Designing a minibinder for a Crp/Fnr family transcriptional regulator

A binder for this site must cover a largely helical surface where greasy valine, leucine and methionine side chains mingle with small hydroxyl groups and a few positive charges. The problem is to bury the hydrocarbon without crowding it or stranding the polar groups. The target is a Crp/Fnr family transcriptional regulator from Pseudomonadota, possibly a single domain of it. Every structure and binding effect described here is computed, and none is measured.

Target sequence: MLLPTQNLSDEKRKLLKLYSALSEQDKLSLLAFAEFLLQRSVPDAEENKPTQLPEPKPIPRPEGESVVGAIKRLSESYHMLERSALLTETSSLMTAHVMHGRSAAEVIDELEALFKRHYEELVSTLREQ

Starting sequence of the 63-residue binder: DDEDEEEEEEEARRFLREAAELILSDGSDEAIRRLYRRGRRGSRLVRVEASRFYFMYELARRQ

This is the structural model for those sequences.
Amino acid sequence: MLLPTQNLSDEKRKLLKLYSALSEQDKLSLLAFAEFLLQRSVPDAEENKPTQLPEPKPIPRPEGESVVGAIKRLSESYHMLERSALLTETSSLMTAHVMHGRSAAEVIDELEALFKRHYEELVSTLREQ
Amino acid sequence: DDEDEEEEEEEARRFLREAAELILSDGSDEAIRRLYRRGRRGSRLVRVEASRFYFMYELARRQ
């Protein structure tokens, strides 16, 4: 079975042979068309984000939610946000609850505002393009 | 005395920061248990904070 890898090599060799035989004008046209096809065939449509903004997943806030539960829920809802950007403020809010006795409800309200604010900043940055 | 208390608080804040990082990154149950066990070997304040964190984690897991 010479086989899947050899078949791919044969197709690549054929493509190179055809390209080499083209006039310079036709080479430029082939390259332009190949680039066009690559843009159309974006391997992940979600990477081509200027036309579609990511939206938060709607997950209802349960009654009696713990701070840990809220962080998990908000991370799932705002999956597009970079976790490292949230870490310092999330850690401070967990500390306020765990070490300083602030209520879960107050801390969860602040967590929701935190994630929403970062989302709004992300959307604003994307619109500047 | 003030230096010892300050160091314990800083250790507890570092623990909670690691906990927040694991929760934000959807860390595995095993990673959470490893962090908890490490916190149990820390200073008194860190042991208290580790227990409070682990209780909240267990509550969230059941939901």

In the starting model, binder helix 1 runs from target M99 past S91 and L87 to I71 and K72, while helix 3 covers target V68, H97 and V98. Substitutions always refer to the binder. Each mutant is built from and compared with the parent sequence, meaning the best design up to that point.

1. R17V/I23F/E49R seems, in the model, to diminish affinity sharply. In the parent, R17 hydrogen-bonds to target T88 and lies against L87 and S91, I23 fits among target V68, I71 and K72, and E49 touches target V98 and M99. Valine cannot make that hydrogen bond, and the other substitutions add bulk or reverse a charge. The mutant cannot be placed reliably on the target, so its contacts are unknown.

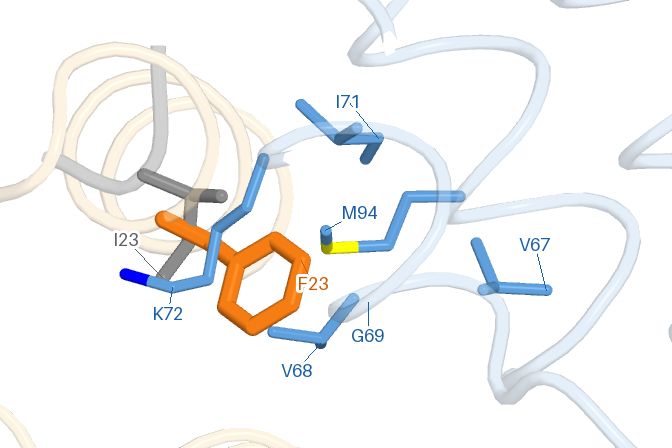
I23F overlaid on the parent's pose near target V68, I71 and K72, with the old side chain gray, the new one orange and target residues blue. Only one of the repeated predictions is pictured each time, with dashes for its possible hydrogen bonds; the text goes by what most predictions agree on, which may be fewer bonds.

2. Two changes are made to the binder: A20W/M56W. The predicted outcome for binding is a steep decline. A20 sits against target S91, and M56 lies across target V68 and H97. Rigid indole rings may be too large for either space, although no trustworthy complex emerges to show this.

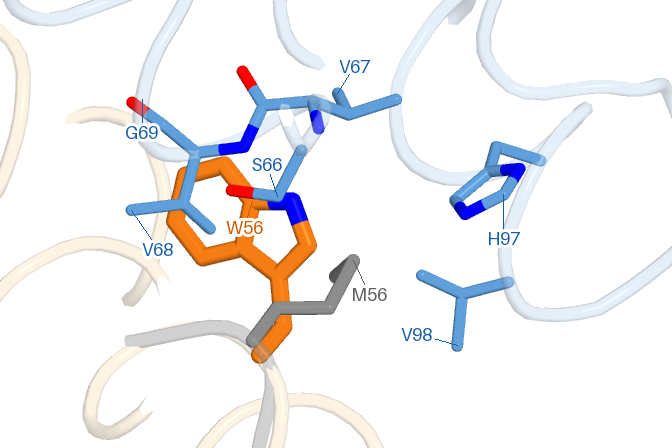
M56W overlaid on the parent's pose near target V68, H97 and V98.

3. Introducing R17Q/F53L into the binder greatly lowers its predicted affinity. Q17 loses the hydrogen bond to target T88 and only grazes L87 and S91. L53 skims target V68 and M94, where phenylalanine rested firmly on V68. Both shorter side chains apparently loosen the fit, despite a new contact between binder Y57 and target K72.

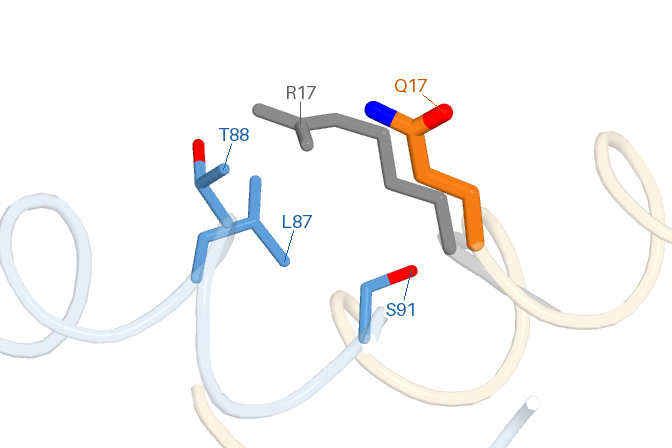
R17Q beside target L87, T88 and S91.

4. Bottom line on E9K/F53Y: much poorer predicted binding. E9 originally touches target M99, and F53 meets target V68. Lysine reverses a charge, while tyrosine may push a hydroxyl into greasy surroundings. With no dependable model of the complex, either could be responsible.

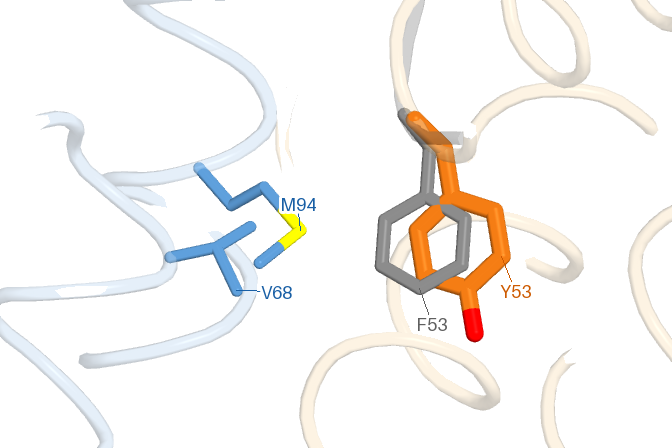
F53Y overlaid on the parent's pose near target V68 and M94.

5. E9R/R17N/E21Q seems to diminish computed affinity severely. The parent's E9 and E21 touch target M99 and L87, respectively, and the mutant's position on the target is uncertain. Asparagine is probably too short to replace the link from R17 to target T88, but the two other charge changes confound that reading.

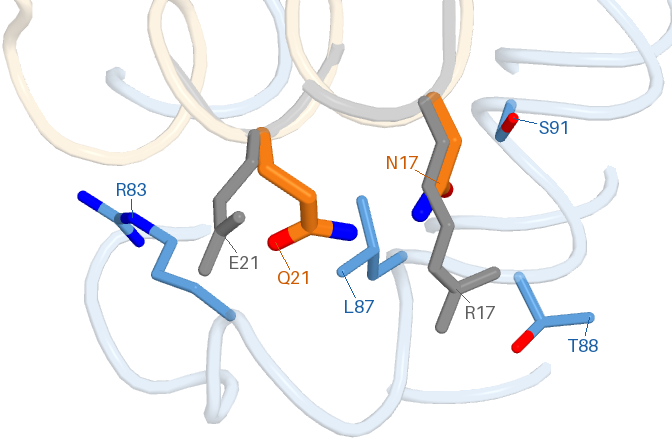
R17N/E21Q overlaid on the parent's pose near target R83, L87, T88 and S91.

6. The binder receives S25N/L59I. The predicted outcome for binding is an improvement. Neither original residue keeps a lasting hold on the target. Now N25 in helix 1 meets target R83, I59 in helix 3 meets target S66, and binder Q63 reaches target P62. The pair plausibly helps by widening the interface at its edges, and this mutant becomes the parent sequence.

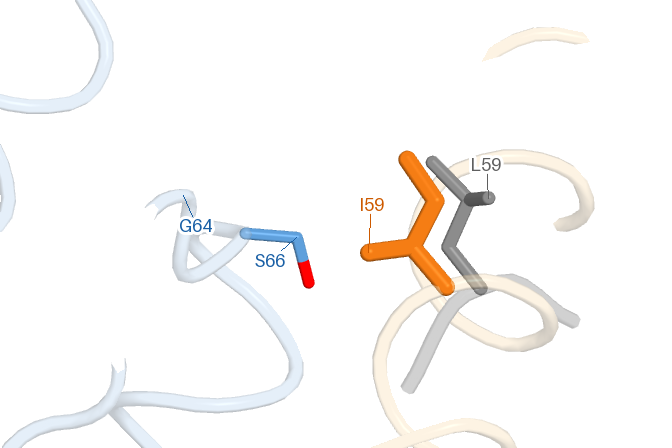
L59I beside target G64 and S66.

7. Introducing I23V/Y57F/A60M lowers the binder's modelled affinity. V23 still reaches target V68, I71 and K72, though with one carbon fewer. F57 has a fainter contact with target V68 than tyrosine had, and M60 shifts from V68 to target G69 and K72. Looser coverage of V68 may explain the loss.

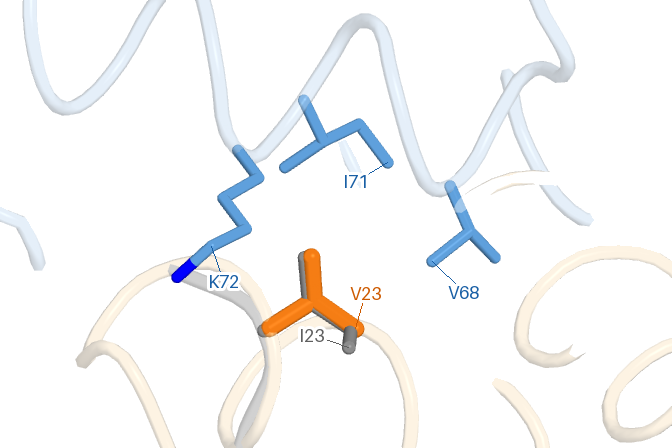
I23V among target V68, I71 and K72.

8. Bottom line on E9I/L45R: predicted binding is essentially unaffected. I9 only brushes target M99, which glutamate touched more fully, and position 45 remains marginal to the same residue. Binder A20 gains target M94, while R13 loses target M99 and I59 loses target S66. These shifts may offset one another, and the parent sequence stays.

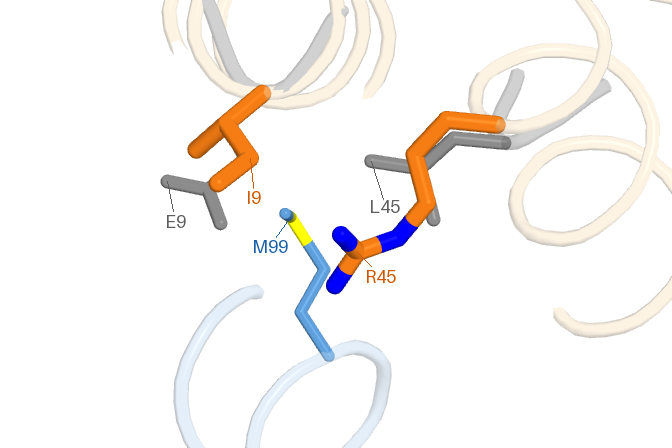
E9I/L45R near target M99.

9. E7R/R13K/R37E seems to leave computed affinity intact. Positions 7 in helix 1 and 37 in helix 2 do not engage the target before or after their charge reversals. K13 just skims target T95 and M99, so the closer contact of R13 with M99 appears dispensable. The substitutions are not kept.

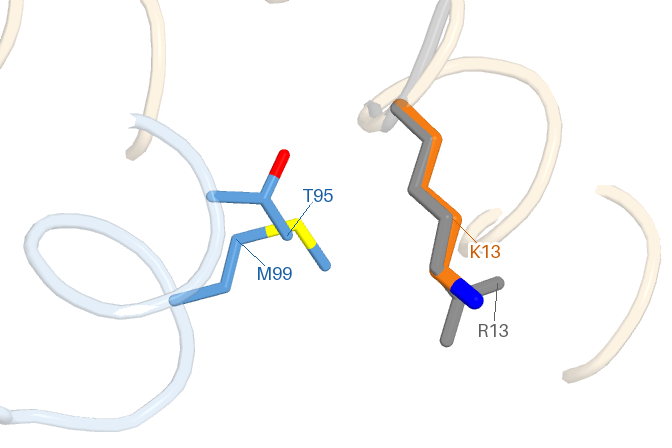
R13K near target T95 and M99.

10. Three changes are made: A20L/N25A/I59D. The expected outcome for binding is a large decline. Besides target S91, L20 now reaches I71, L87 and T90, and binder F53 gains target M94. However, L16 loses M94, and R17 loses both S91 and its hydrogen bond to target T88, suggesting that leucine wedges helix 1 out of place. A25 also gives up target R83 and D59 nearly leaves target S66, so the blame may be shared.

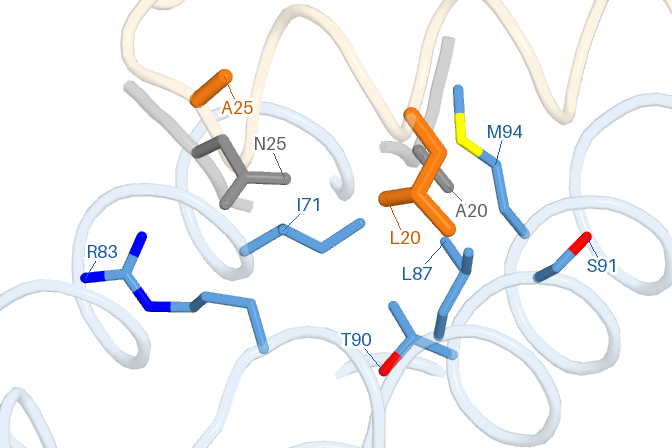
A20L/N25A near target I71, R83, L87, T90 and S91.

11. Introducing A12L/L24W drastically lowers predicted affinity. A12 touches target M99, while L24 nests among target I71, R83, L86, L87 and T90, with a backbone hydrogen bond to R83. Tryptophan probably overfills this pocket, but the modelling yields no credible arrangement, and L12 may contribute.

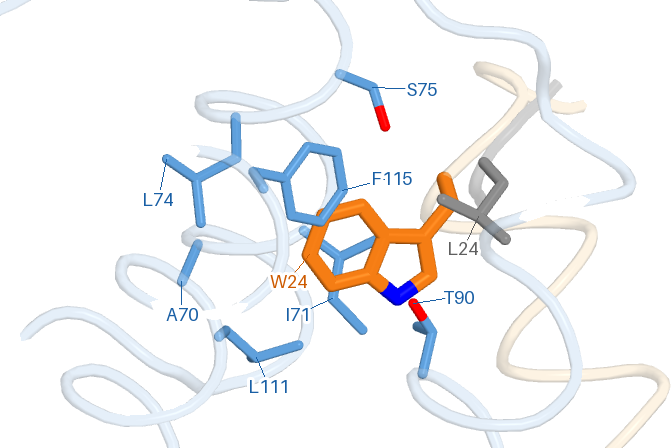
L24W overlaid on the parent's pose near target I71, S75, T90 and F115.

12. Bottom line on E6A/E9I/E49A: improved predicted binding. Position 6 stays clear of the target, I9 and A49 retain only faint contacts with target M99 and V98, respectively, and R13 loses M99. Binder M56 gains target V67. The contacts alone hardly explain the gain, though removing carboxylates from beside the greasy V98 and M99 could make that patch easier to bury. All three substitutions enter the parent sequence.

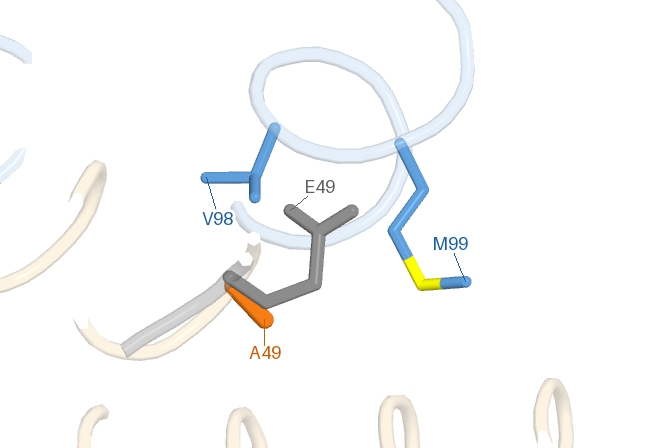
E49A beside target V98 and M99.

13. A12S/E21R/R52K seems to leave modelled affinity intact. S12 still touches target M99, and R21 still lies against target L87, presumably through the hydrocarbon stem that it shares with glutamate. K52, like arginine, contacts target V98 and hydrogen-bonds to its backbone. The parent sequence is retained.

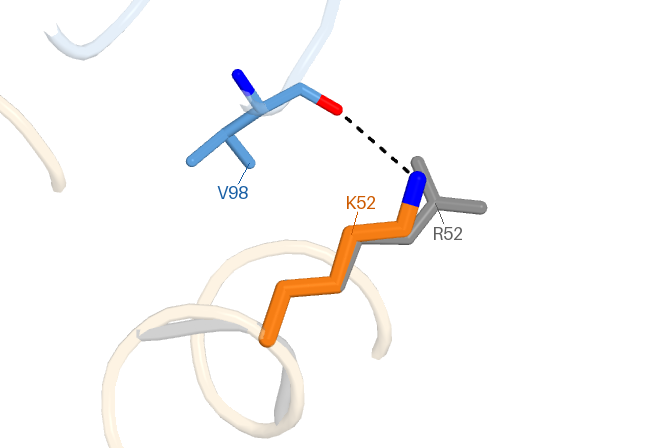
R52K beside target V98.

14. Helix 3 receives F53W/Y57L. The predicted outcome for binding is no real change. W53 trades target V68 for M94, L57 keeps tyrosine's contact with V68, and binder A60 slips away from it. This region seems able to accept another arrangement of large nonpolar groups, but the mutant is not carried forward.

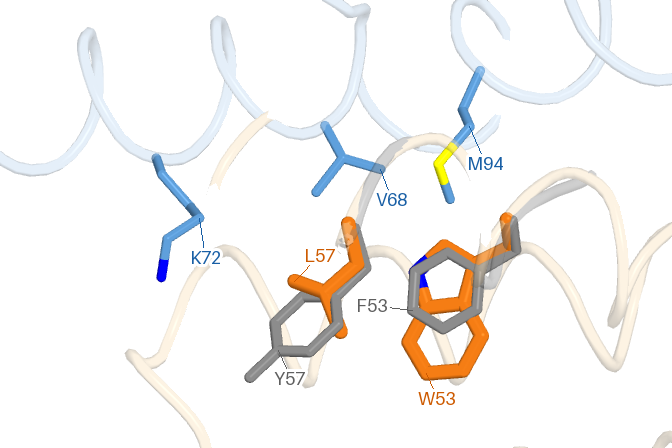
F53W/Y57L near target V68, K72 and M94.

15. Introducing L16N/I59K keeps predicted affinity about level. N16 exchanges leucine's broad contact with target M94, T95, V98 and M99 for a hydrogen bond to T95. K59 stays against target S66 and adds a hydrogen bond to the backbone of target G64, while binder A20 gains target T90. The polar bonds may compensate for the lost hydrophobic contact, and the parent sequence stands.

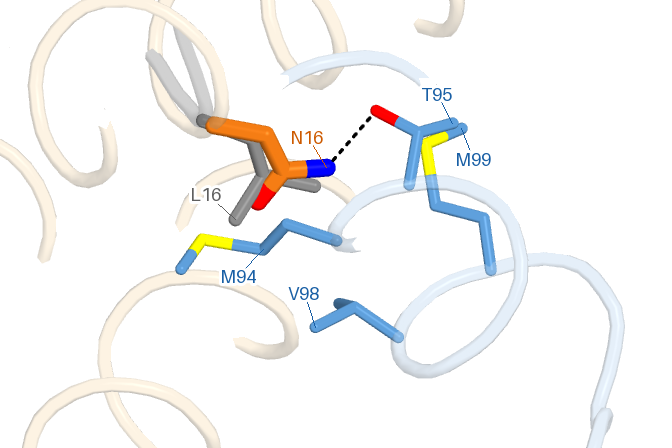
L16N near target M94, T95, V98 and M99.

16. Bottom line on I23F/F53L/I59N: poorer predicted binding. F23 adds target M94 to the neighbors that isoleucine had, but helix 3 loosens. L53 only grazes target V68 and M94, N59 leaves S66, M56 loses V67, and Y57 loses V68. The ring at 23 may displace that helix, or the changes within it may suffice.

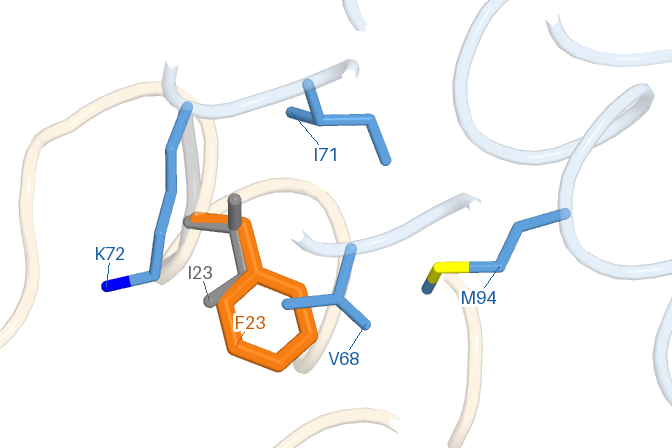
I23F among target V68, I71, K72 and M94.

17. R17H/A19R seems to diminish computed affinity greatly. H17 keeps target L87 and S91, but its hydrogen bond goes to S91 instead of T88. R19 loses alanine's faint contact with target M94. Every replacement of R17 has fared badly, suggesting that arginine's reach matters, although none was tested alone.

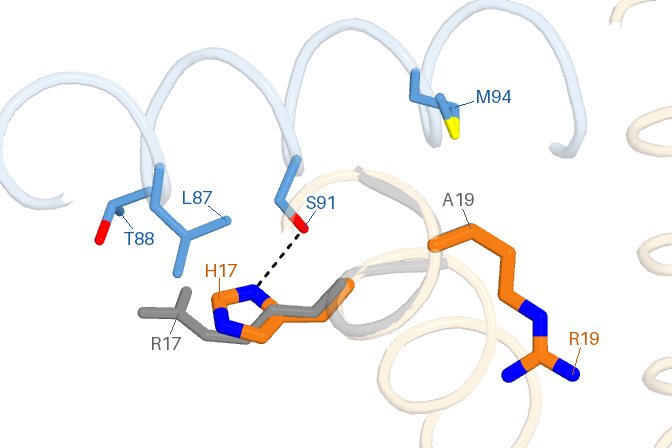
R17H/A19R near target L87, T88, S91 and M94.

18. The binder receives I23L/L24S. The predicted outcome for binding is a steep decline. Leucine changes the branching next to target V68, I71 and K72, and serine would leave much of the pocket around target L86, L87 and T90 empty. No convincing complex is obtained. Together with L24W, this hints that the pocket suits a medium-sized hydrophobic side chain.

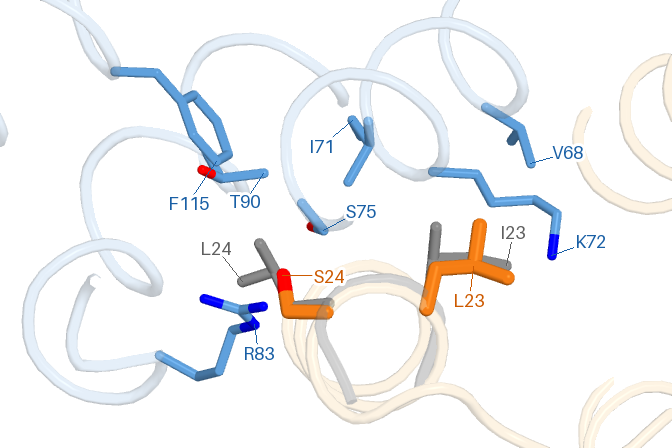
I23L/L24S overlaid on the parent's pose near target V68, I71, K72, R83 and T90.

The best design overall is mutant 12, which carries E6A/E9I/S25N/E49A/L59I. It is predicted to bind better than the starting design, with a confidently modelled interface.

Final sequence: DDEDEAEEIEEARRFLREAAELILNDGSDEAIRRLYRRGRRGSRLVRVAASRFYFMYEIARRQ

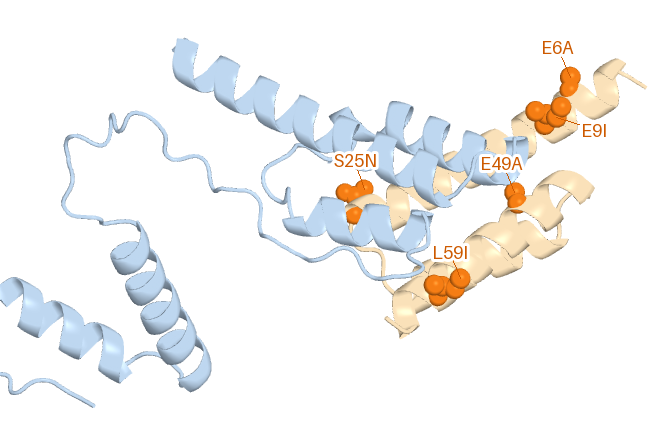
The final complex, with the target pale blue, the binder pale orange and side chains that differ from the start as orange spheres.

Because substitutions came in groups, preferences at single positions remain inferences. On binder helix 1, the predictions favor a long hydrogen-bond donor, R17, reaching target T88, a small A20 against target S91, and aliphatic I23 and L24 around target I71. On helix 3, they favor a large nonpolar ring at 53, with M56, Y57 and A60 covering target V68, and arginine or lysine at 52 bonding to the backbone of target V98.

At the edges, the predictions favor N25 against target R83, isoleucine or lysine at 59 against target S66, and uncharged residues at 9 and 49 near target V98 and M99. Position 16 can apparently trade hydrophobic contact for a hydrogen bond, and positions 7, 13, 21 and 37 tolerate some variation. The changes to avoid, on this computed evidence, are replacing R17, adding bulk at 20 or 56, reshaping 23 or 24, placing leucine or tyrosine at 53, and putting positive charge at 9 or 49.